# A nanobody against LuxU: reading the interface residue by residue

The starting design was a nanobody (VHH) of 123 residues with no well-defined position on its target, the phosphorelay protein LuxU from Vibrio. Every structure and binding outcome here came from prediction rather than measurement.

Target sequence: MAESYLELTKLEQLKVQVGEAMFPTLLGLFKQELNEYREQLVGGDAEQIGRICHAIKGSAPSFGAKPLTQLATEMDLLFKSGRKEELQQQVPQLLEMLSNTEQGVNKLL

Starting design: QVQLVESGGGLVQAGGSLRLSCAASGFTEPILFMGWYRQAPGKEREFVAAIRRSNGNTYYADSVKGRFTISRDNAKNTVYLQMNSLKPEDTAVYYCAVIARDPDSGGALEVYWGQGTQVTVSS

Predicted starting complex, target first:
Amino acid sequence: MAESYLELTKLEQLKVQVGEAMFPTLLGLFKQELNEYREQLVGGDAEQIGRICHAIKGSAPSFGAKPLTQLATEMDLLFKSGRKEELQQQVPQLLEMLSNTEQGVNKLL
Amino acid sequence: QVQLVESGGGLVQAGGSLRLSCAASGFTEPILFMGWYRQAPGKEREFVAAIRRSNGNTYYADSVKGRFTISRDNAKNTVYLQMNSLKPEDTAVYYCAVIARDPDSGGALEVYWGQGTQVTVSS
């Protein structure tokens, strides 16, 4: 179900806050960011992965992307703890989560 | 400290024009959108127009398309709403809005509101 990757109550709160006319535009921005992160992760070093996880941790909660937020938070902790090999081992899971989250956004557009 | 200062409201005859402006200051994170919402007496606040800061793309409510034009001055962090061919139905308090990320909540999207400026269109 789309709800497993996106918390619909958070999305409704965002829609009320910004209005129905702007809401699809913000979803489109989020989708664009998810796709850009996927592309940047291919061949990225630990510093790039850390920056991306930090960015996701900051932006994804607003869109109700709870599983993506949780994974990015765990990976950001790995990066900050200097556990770079473990961080890189999680990249395939992050790529899959980004793809699944983007698919959830597409169903709302 | 975040501040939004609107100006340009007033009383105008139907068919007339007004230009609203809003100056934004105190934002530490990039502004994503600047725009205008309005609230008529007894009604919910509704979207009027917005401009995306990064590329200048504009967005309008259907009720104002062709009559209102949003523009910006990035150097002054200021957004303008040129309102032409005004109708009594445009009477409302017009609010400046900024959509930006809140650094205190890890970059969550927030909407910041101005105090509002009254636009009254007489028939």

Numbering runs sequentially along each chain and follows no antibody scheme. All substitutions were in the binder, and each variant was compared with its parent, the best design up to that point.

## Around the CDR loops

The first variant carried F33H in CDR1, where the phenylalanine had no contacts that could be assigned. Predicted affinity for the target worsened, and the parent was kept. Histidine offered a smaller, more polar ring, but the binder's position remained too uncertain to explain the loss.

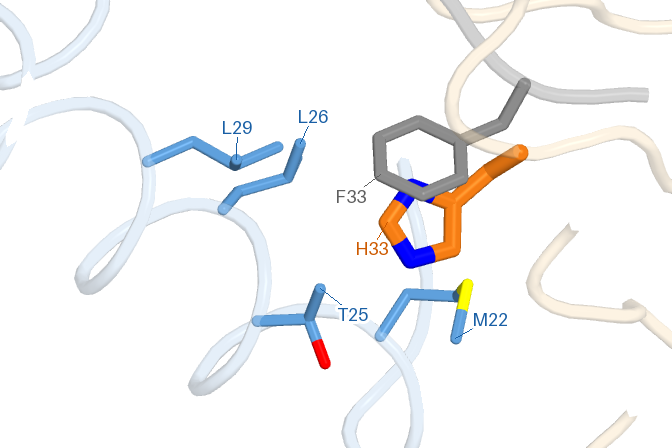
Binder substitution F33H with target M22, T25, L26 and L29, showing the old side chain in gray, the new one in orange and target residues in blue. Dashes in these pictures mark polar contacts in a single prediction; only those that persist from model to model count as bonds in the text.

L32F in CDR1 came with R52G in CDR2, neither old residue having a known partner. Modelled binding was weaker than in the parent, and both were dropped. One enlarged a hydrophobic side chain and the other removed a charge, but there was no reliable complex to interpret.

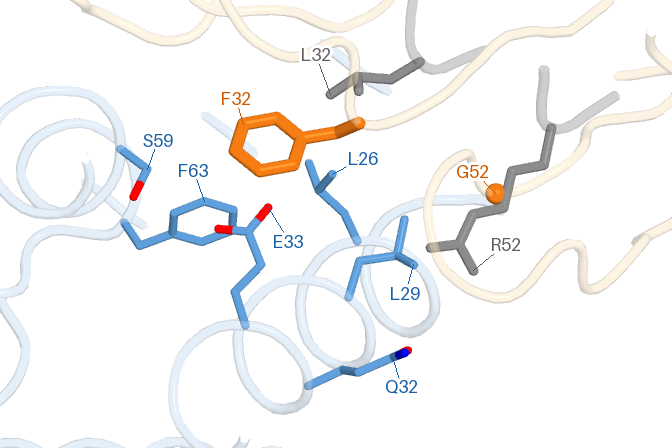
L32F and R52G with target L26, L29, Q32 and F63.

A50E in CDR2 was combined with R101L and L109K in CDR3, again at positions without defined contacts. Computed affinity decreased relative to the parent, which was retained. Charge changed at all three sites, and the binder's placement stayed unresolved.

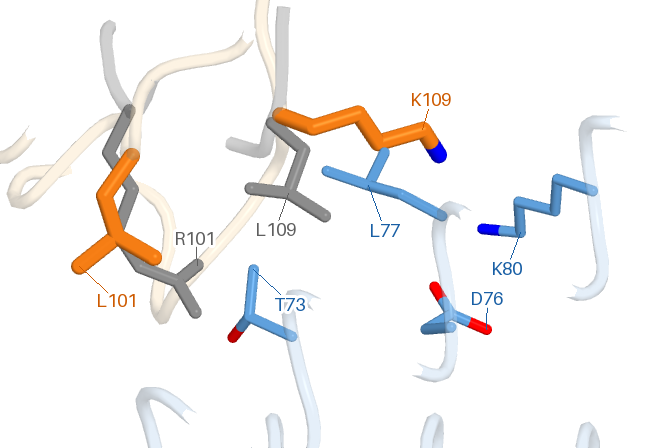
L109K and R101L with target T73, D76, L77 and K80, the old binder overlaid on the new pose.

Y59Q replaced a CDR2 tyrosine that likewise had no assignable partner. Predicted affinity improved greatly, and this variant became the parent. The binder now took a definite position on a largely helical surface, with its Q59 hydrogen bonded to target T25 and the backbone of target A21. A flexible amide that both donates and accepts hydrogen bonds probably suited this spot better than a bulky ring.

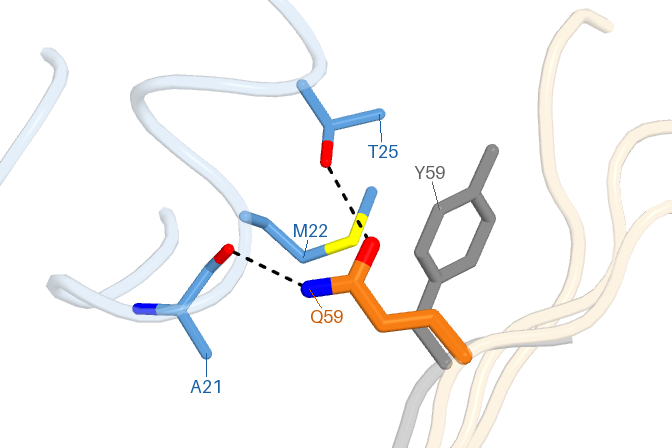
Y59Q with target A21, M22 and T25.

## The helical face of LuxU

The next variant combined E29F, A50S and R101Y. In the parent, binder E29 in CDR1 had no consistent contact, A50 rested against target M22, and R101 formed a salt bridge with target E33 while touching target S59. Modelled binding was far stronger than in the parent, and all three substitutions were carried forward.

Binder Y101 hydrogen bonded to target E33 and packed against target E33, S59 and F63. Binder S50 still met target M22, F29 found no regular partner, and L109 lost its packing against target S62. Tyrosine plausibly helped by offering a hydroxyl to the acid and a ring to the nonpolar surface nearby, although this variant did not separate the three effects.

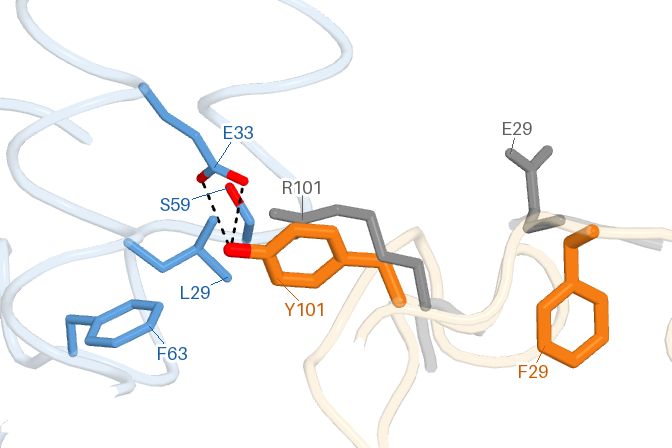
R101Y and E29F with target L29, E33, S59 and F63.

F33H, S50L and L109M came together. Binder F33 had lain against target M22, T25 and L26, S50 had touched target M22, and the L109 backbone had hydrogen bonded to target S62. Computed affinity decreased sharply, and the parent stood.

The binder shifted, bringing its H33 and L50 onto target L29. Binder M109 kept the backbone bond and packed against target S59, S62 and F63. In the framework, Y37 gave up its hydrogen bond and packing with target V18 to lie against target M22, and F47 left target A21. New contacts, from binder N57 to target E36 and binder V111 to target V18, apparently did not make up for the disruption.

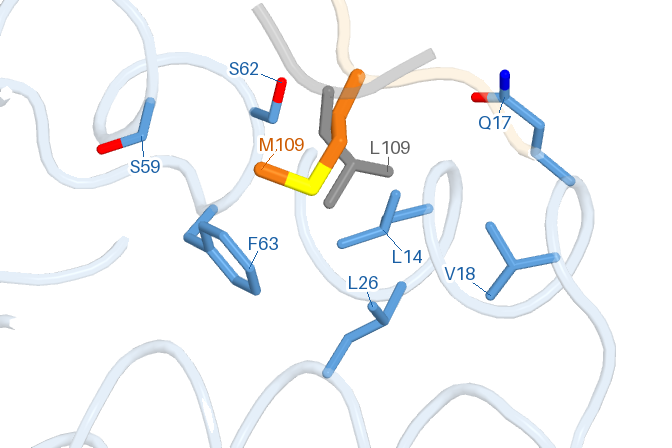
L109M with target L14, S59, S62 and F63.

Q59Y and Y101R restored two starting residues, alongside I99L in CDR3. Binder Q59 had bonded to target A21 and T25, I99 had touched target L26, and Y101 had engaged target E33, S59 and F63. Predicted affinity worsened greatly, and the variant was discarded. It had no dependable placement, probably because two hydrogen-bonding anchors changed at once. The effect of I99L could not be separated.

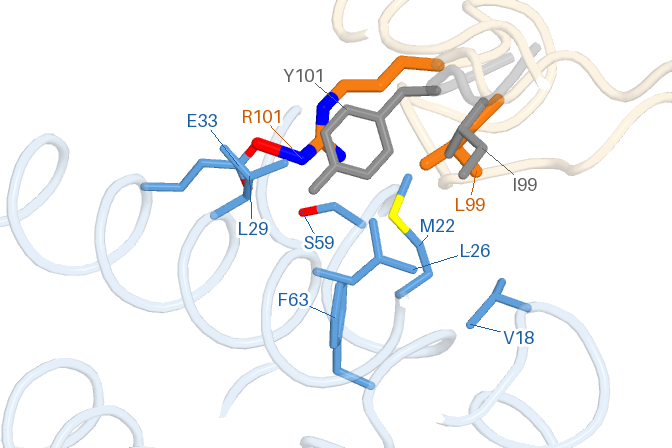
Y101R and I99L with target L26, E33, S59 and F63.

## CDR3 and its neighbours

G107K and A108H enlarged two small CDR3 residues. Binder G107 had only grazed target G58 and S59, while A108 had shared a backbone-to-backbone hydrogen bond with target G58. Modelled binding was far weaker than in the parent, so neither was kept. The complex became uncertain, perhaps because two backbones lying so close left little room for large side chains.

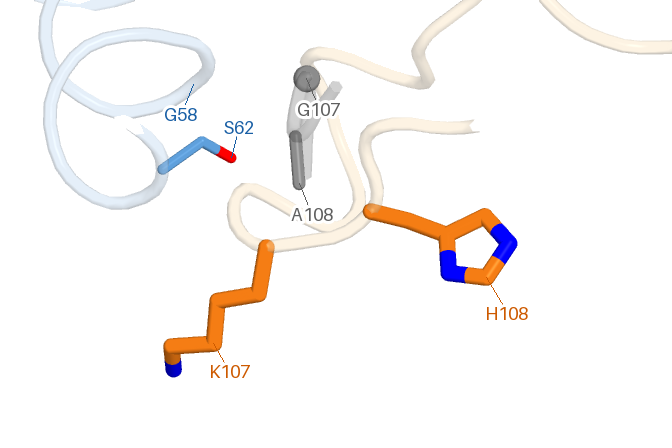
A108H and G107K with target G58 and S62.

Y101W, G106T and A108L altered the tyrosine bonded to target E33, a glycine that brushed target G58, and the alanine paired with that same residue. Computed affinity decreased steeply relative to the parent, which remained in place.

Binder W101 lay against target G58 and S59 with no bond to target E33. Binder T106 made no lasting contact, and L108 packed against target P61 and S62 in place of the backbone bond. Although binder F33 gained contact with target L29, extra hydrophobic bulk seemed a poor exchange for the lost hydrogen bonds.

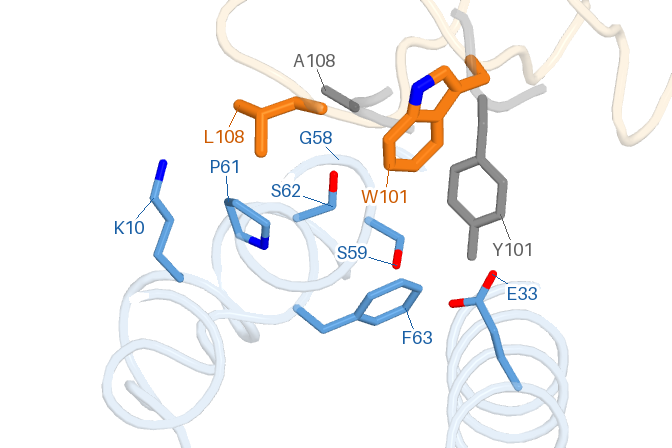
Y101W and A108L with target E33, G58, S59, P61 and S62.

F29D accompanied the reversions Q59Y and Y101R. Binder F29 had no regular partner, whereas Q59 had bonded to target A21 and T25, and Y101 to target E33. Predicted affinity worsened greatly, and the parent was kept. The binder could no longer be placed reliably. Both variants with this pair of reversions fared alike, which cast more suspicion on the pair than on F29D.

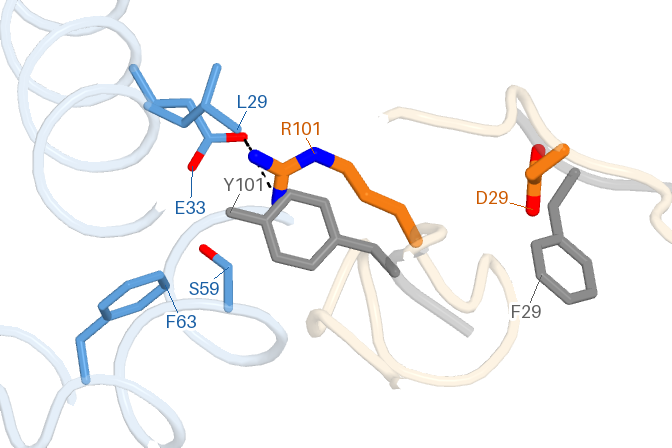
Y101R and F29D with target L29, E33, S59 and F63.

G107P and V111A changed the glycine skimming target G58 and S59 and a CDR3 valine resting on target Q17. Modelled binding was much weaker than in the parent, and both were dropped. No clear arrangement emerged. Proline may have restricted the loop's shape, or alanine may have been too short to reach target Q17.

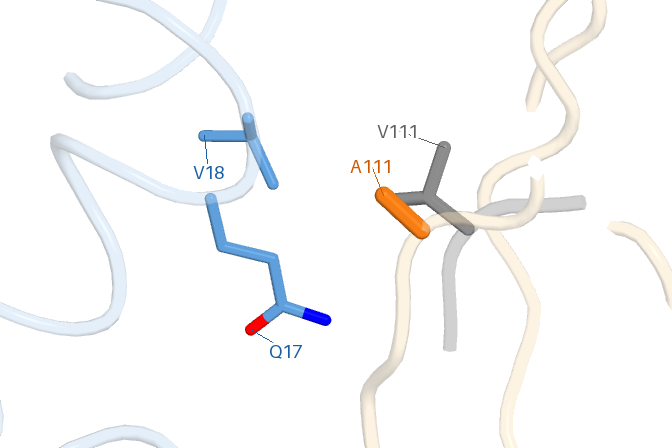
V111A with target Q17 and V18.

Y101L alone replaced the tyrosine that met target E33, S59 and F63. Computed affinity decreased greatly, so tyrosine stayed. Binder L101 held no consistent contact with the target. This isolated the importance of position 101 and suggested that hydrophobicity was insufficient without tyrosine's reach, ring and hydroxyl.

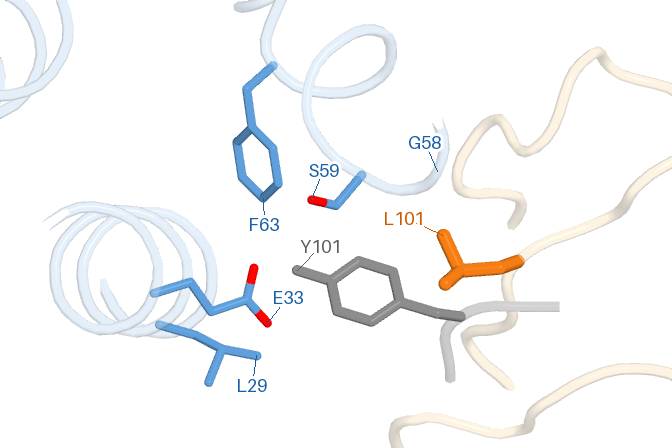
Y101L with target E33, G58, S59 and F63.

Q59S shortened the side chain bonded to target A21 and T25, while L109V changed the residue whose backbone bonded to target S62. Predicted affinity worsened sharply, leaving the parent unchanged. The binder's position became indefinite. Serine was possibly too short to bridge glutamine's partners, and valine, which branches next to the backbone, may have disturbed CDR3.

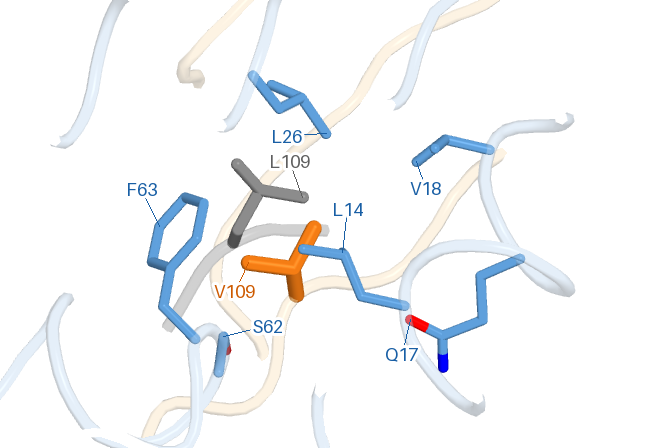
L109V with target L14, V18, S62 and F63.

F33I was joined by L109F and E110D. Binder F33 had covered target M22, T25 and L26, L109 had made its backbone bond to target S62, and E110 had no stable contact. Modelled binding was far weaker than in the parent, and none was retained. With no trustworthy complex, the cause stayed open, though loss of the flat CDR1 ring and crowding in CDR3 were both plausible.

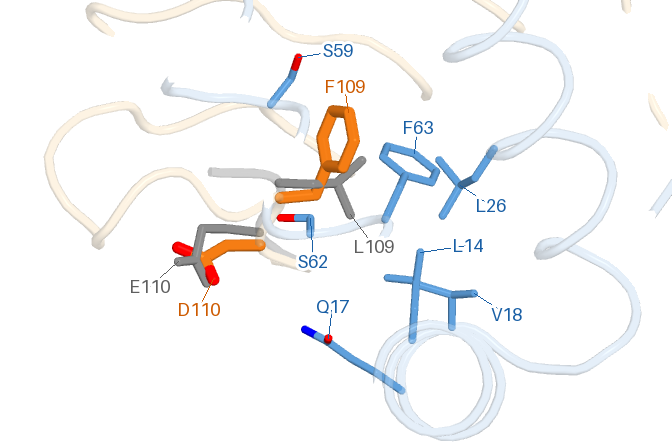
L109F and E110D with target L14, Q17, S62 and F63.

G107T alone added a branched side chain where glycine had lightly touched target G58 and S59. Computed affinity decreased greatly, and glycine was kept. Binder T107 gained packing against target P61 and a backbone hydrogen bond to target S62. However, binder A108 lost its bond to target G58, and Y101 lost both its bond and its packing with target E33. The glycine probably mattered for the loop shape it allowed, which positioned other residues.

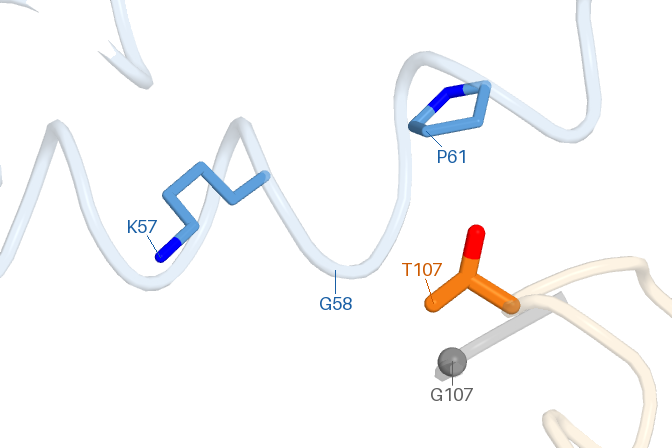
G107T with target K57, G58 and P61, the old binder overlaid on the new pose.

## The rim and the central patch

R52G removed a side chain at the fringe of target L29 and Q32, and L109N made the residue bonded to target S62 polar. Predicted affinity worsened greatly, and the parent stood. The binder moved, and neither new residue held a contact. Binder Y101 separated from target E33, and A108 lost its bond to target G58. Leucine may have helped seat CDR3, but R52G could also have contributed.

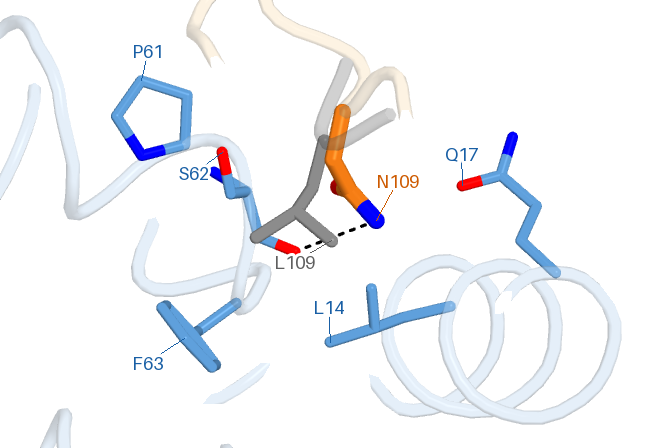
L109N with target L14, P61, S62 and F63, the old binder overlaid on the new pose.

F33W enlarged the ring lying against target M22, T25 and L26. Modelled binding was much weaker than in the parent, so phenylalanine remained. The variant had no secure placement. Since variants with histidine or isoleucine here had also lost ground, the patch seemed to suit a nonpolar ring of phenylalanine's size.

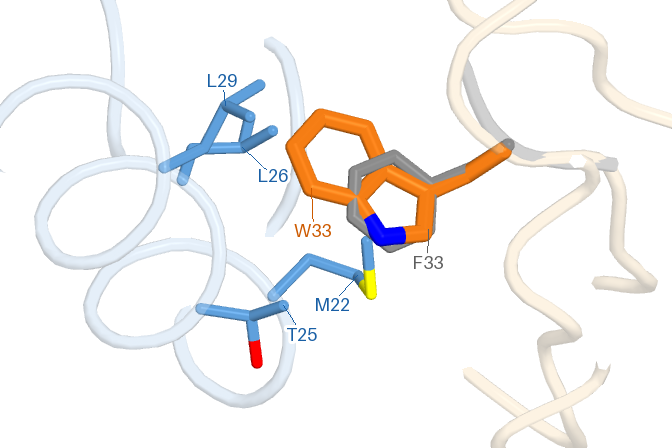
F33W with target M22, T25, L26 and L29, the variant overlaid on the parent's pose.

R52E reversed the charge of the residue that grazed target L29 and Q32, while V111I lengthened the one resting on target Q17. Computed affinity increased relative to the parent, and both were adopted. Binder E52 only brushed target L29, and I111 still lay against target Q17. Isoleucine may have filled the space more fully, but the nearly unchanged contacts did not explain the gain or assign it to either substitution.

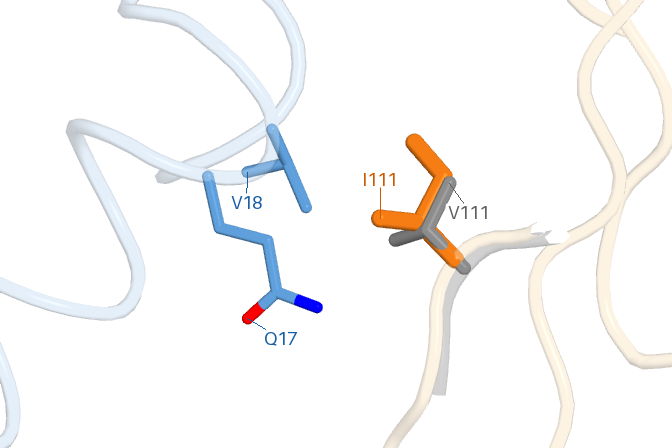
V111I with target Q17 and V18.

## The whole interface

That last variant was the best design overall. It carried E29F, A50S, R52E, Y59Q, R101Y and V111I, with a confidently modelled interface and far better predicted binding than the start.

Final design: QVQLVESGGGLVQAGGSLRLSCAASGFTFPILFMGWYRQAPGKEREFVASIERSNGNTQYADSVKGRFTISRDNAKNTVYLQMNSLKPEDTAVYYCAVIAYDPDSGGALEIYWGQGTQVTVSS

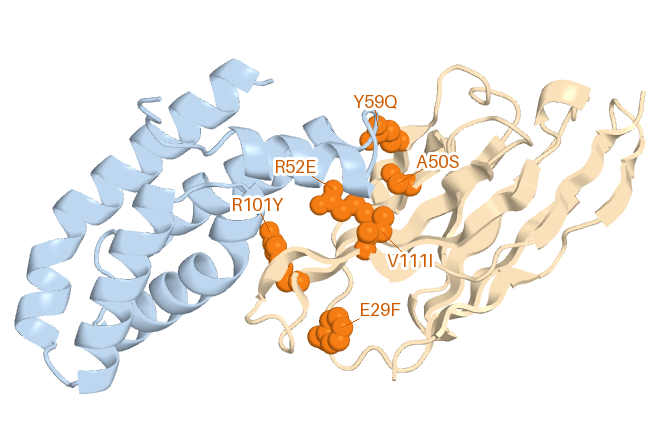
The final complex, with the target in pale blue, the binder in pale orange and side chains that differ from the start as orange spheres.

The predictions favored a nonpolar centre on the binder. Its F33 covered target M22, T25 and L26, flanked by L32 on target L29 and I99 on target L26. A small residue at binder position 50, alanine or serine, fitted against target M22. Framework aromatics extended this surface, with F47 on target A21 and M22, and Y37 packing against target V18 and bonding to its backbone.

Around that centre, they favored well-placed hydrogen bonds: glutamine at binder position 59 for target A21 and T25, and tyrosine at 101 for target E33, with its ring against target S59 and F63. In CDR3, the preferred stretch was G107, A108 and L109, with the latter two bonding through their backbones to target G58 and S62. Isoleucine at binder position 111 and glutamate at 52 were favored as a pair.

The clearest changes to avoid, each tested alone, were histidine or tryptophan at binder position 33, tyrosine at 59, leucine at 101 and threonine at 107. Combined substitutions also argued, less directly, against enlarging binder A108 or replacing L109. On this surface, the predictions favored preserving the hydrogen bonds and the CDR3 shape over adding bulk to gain new contacts.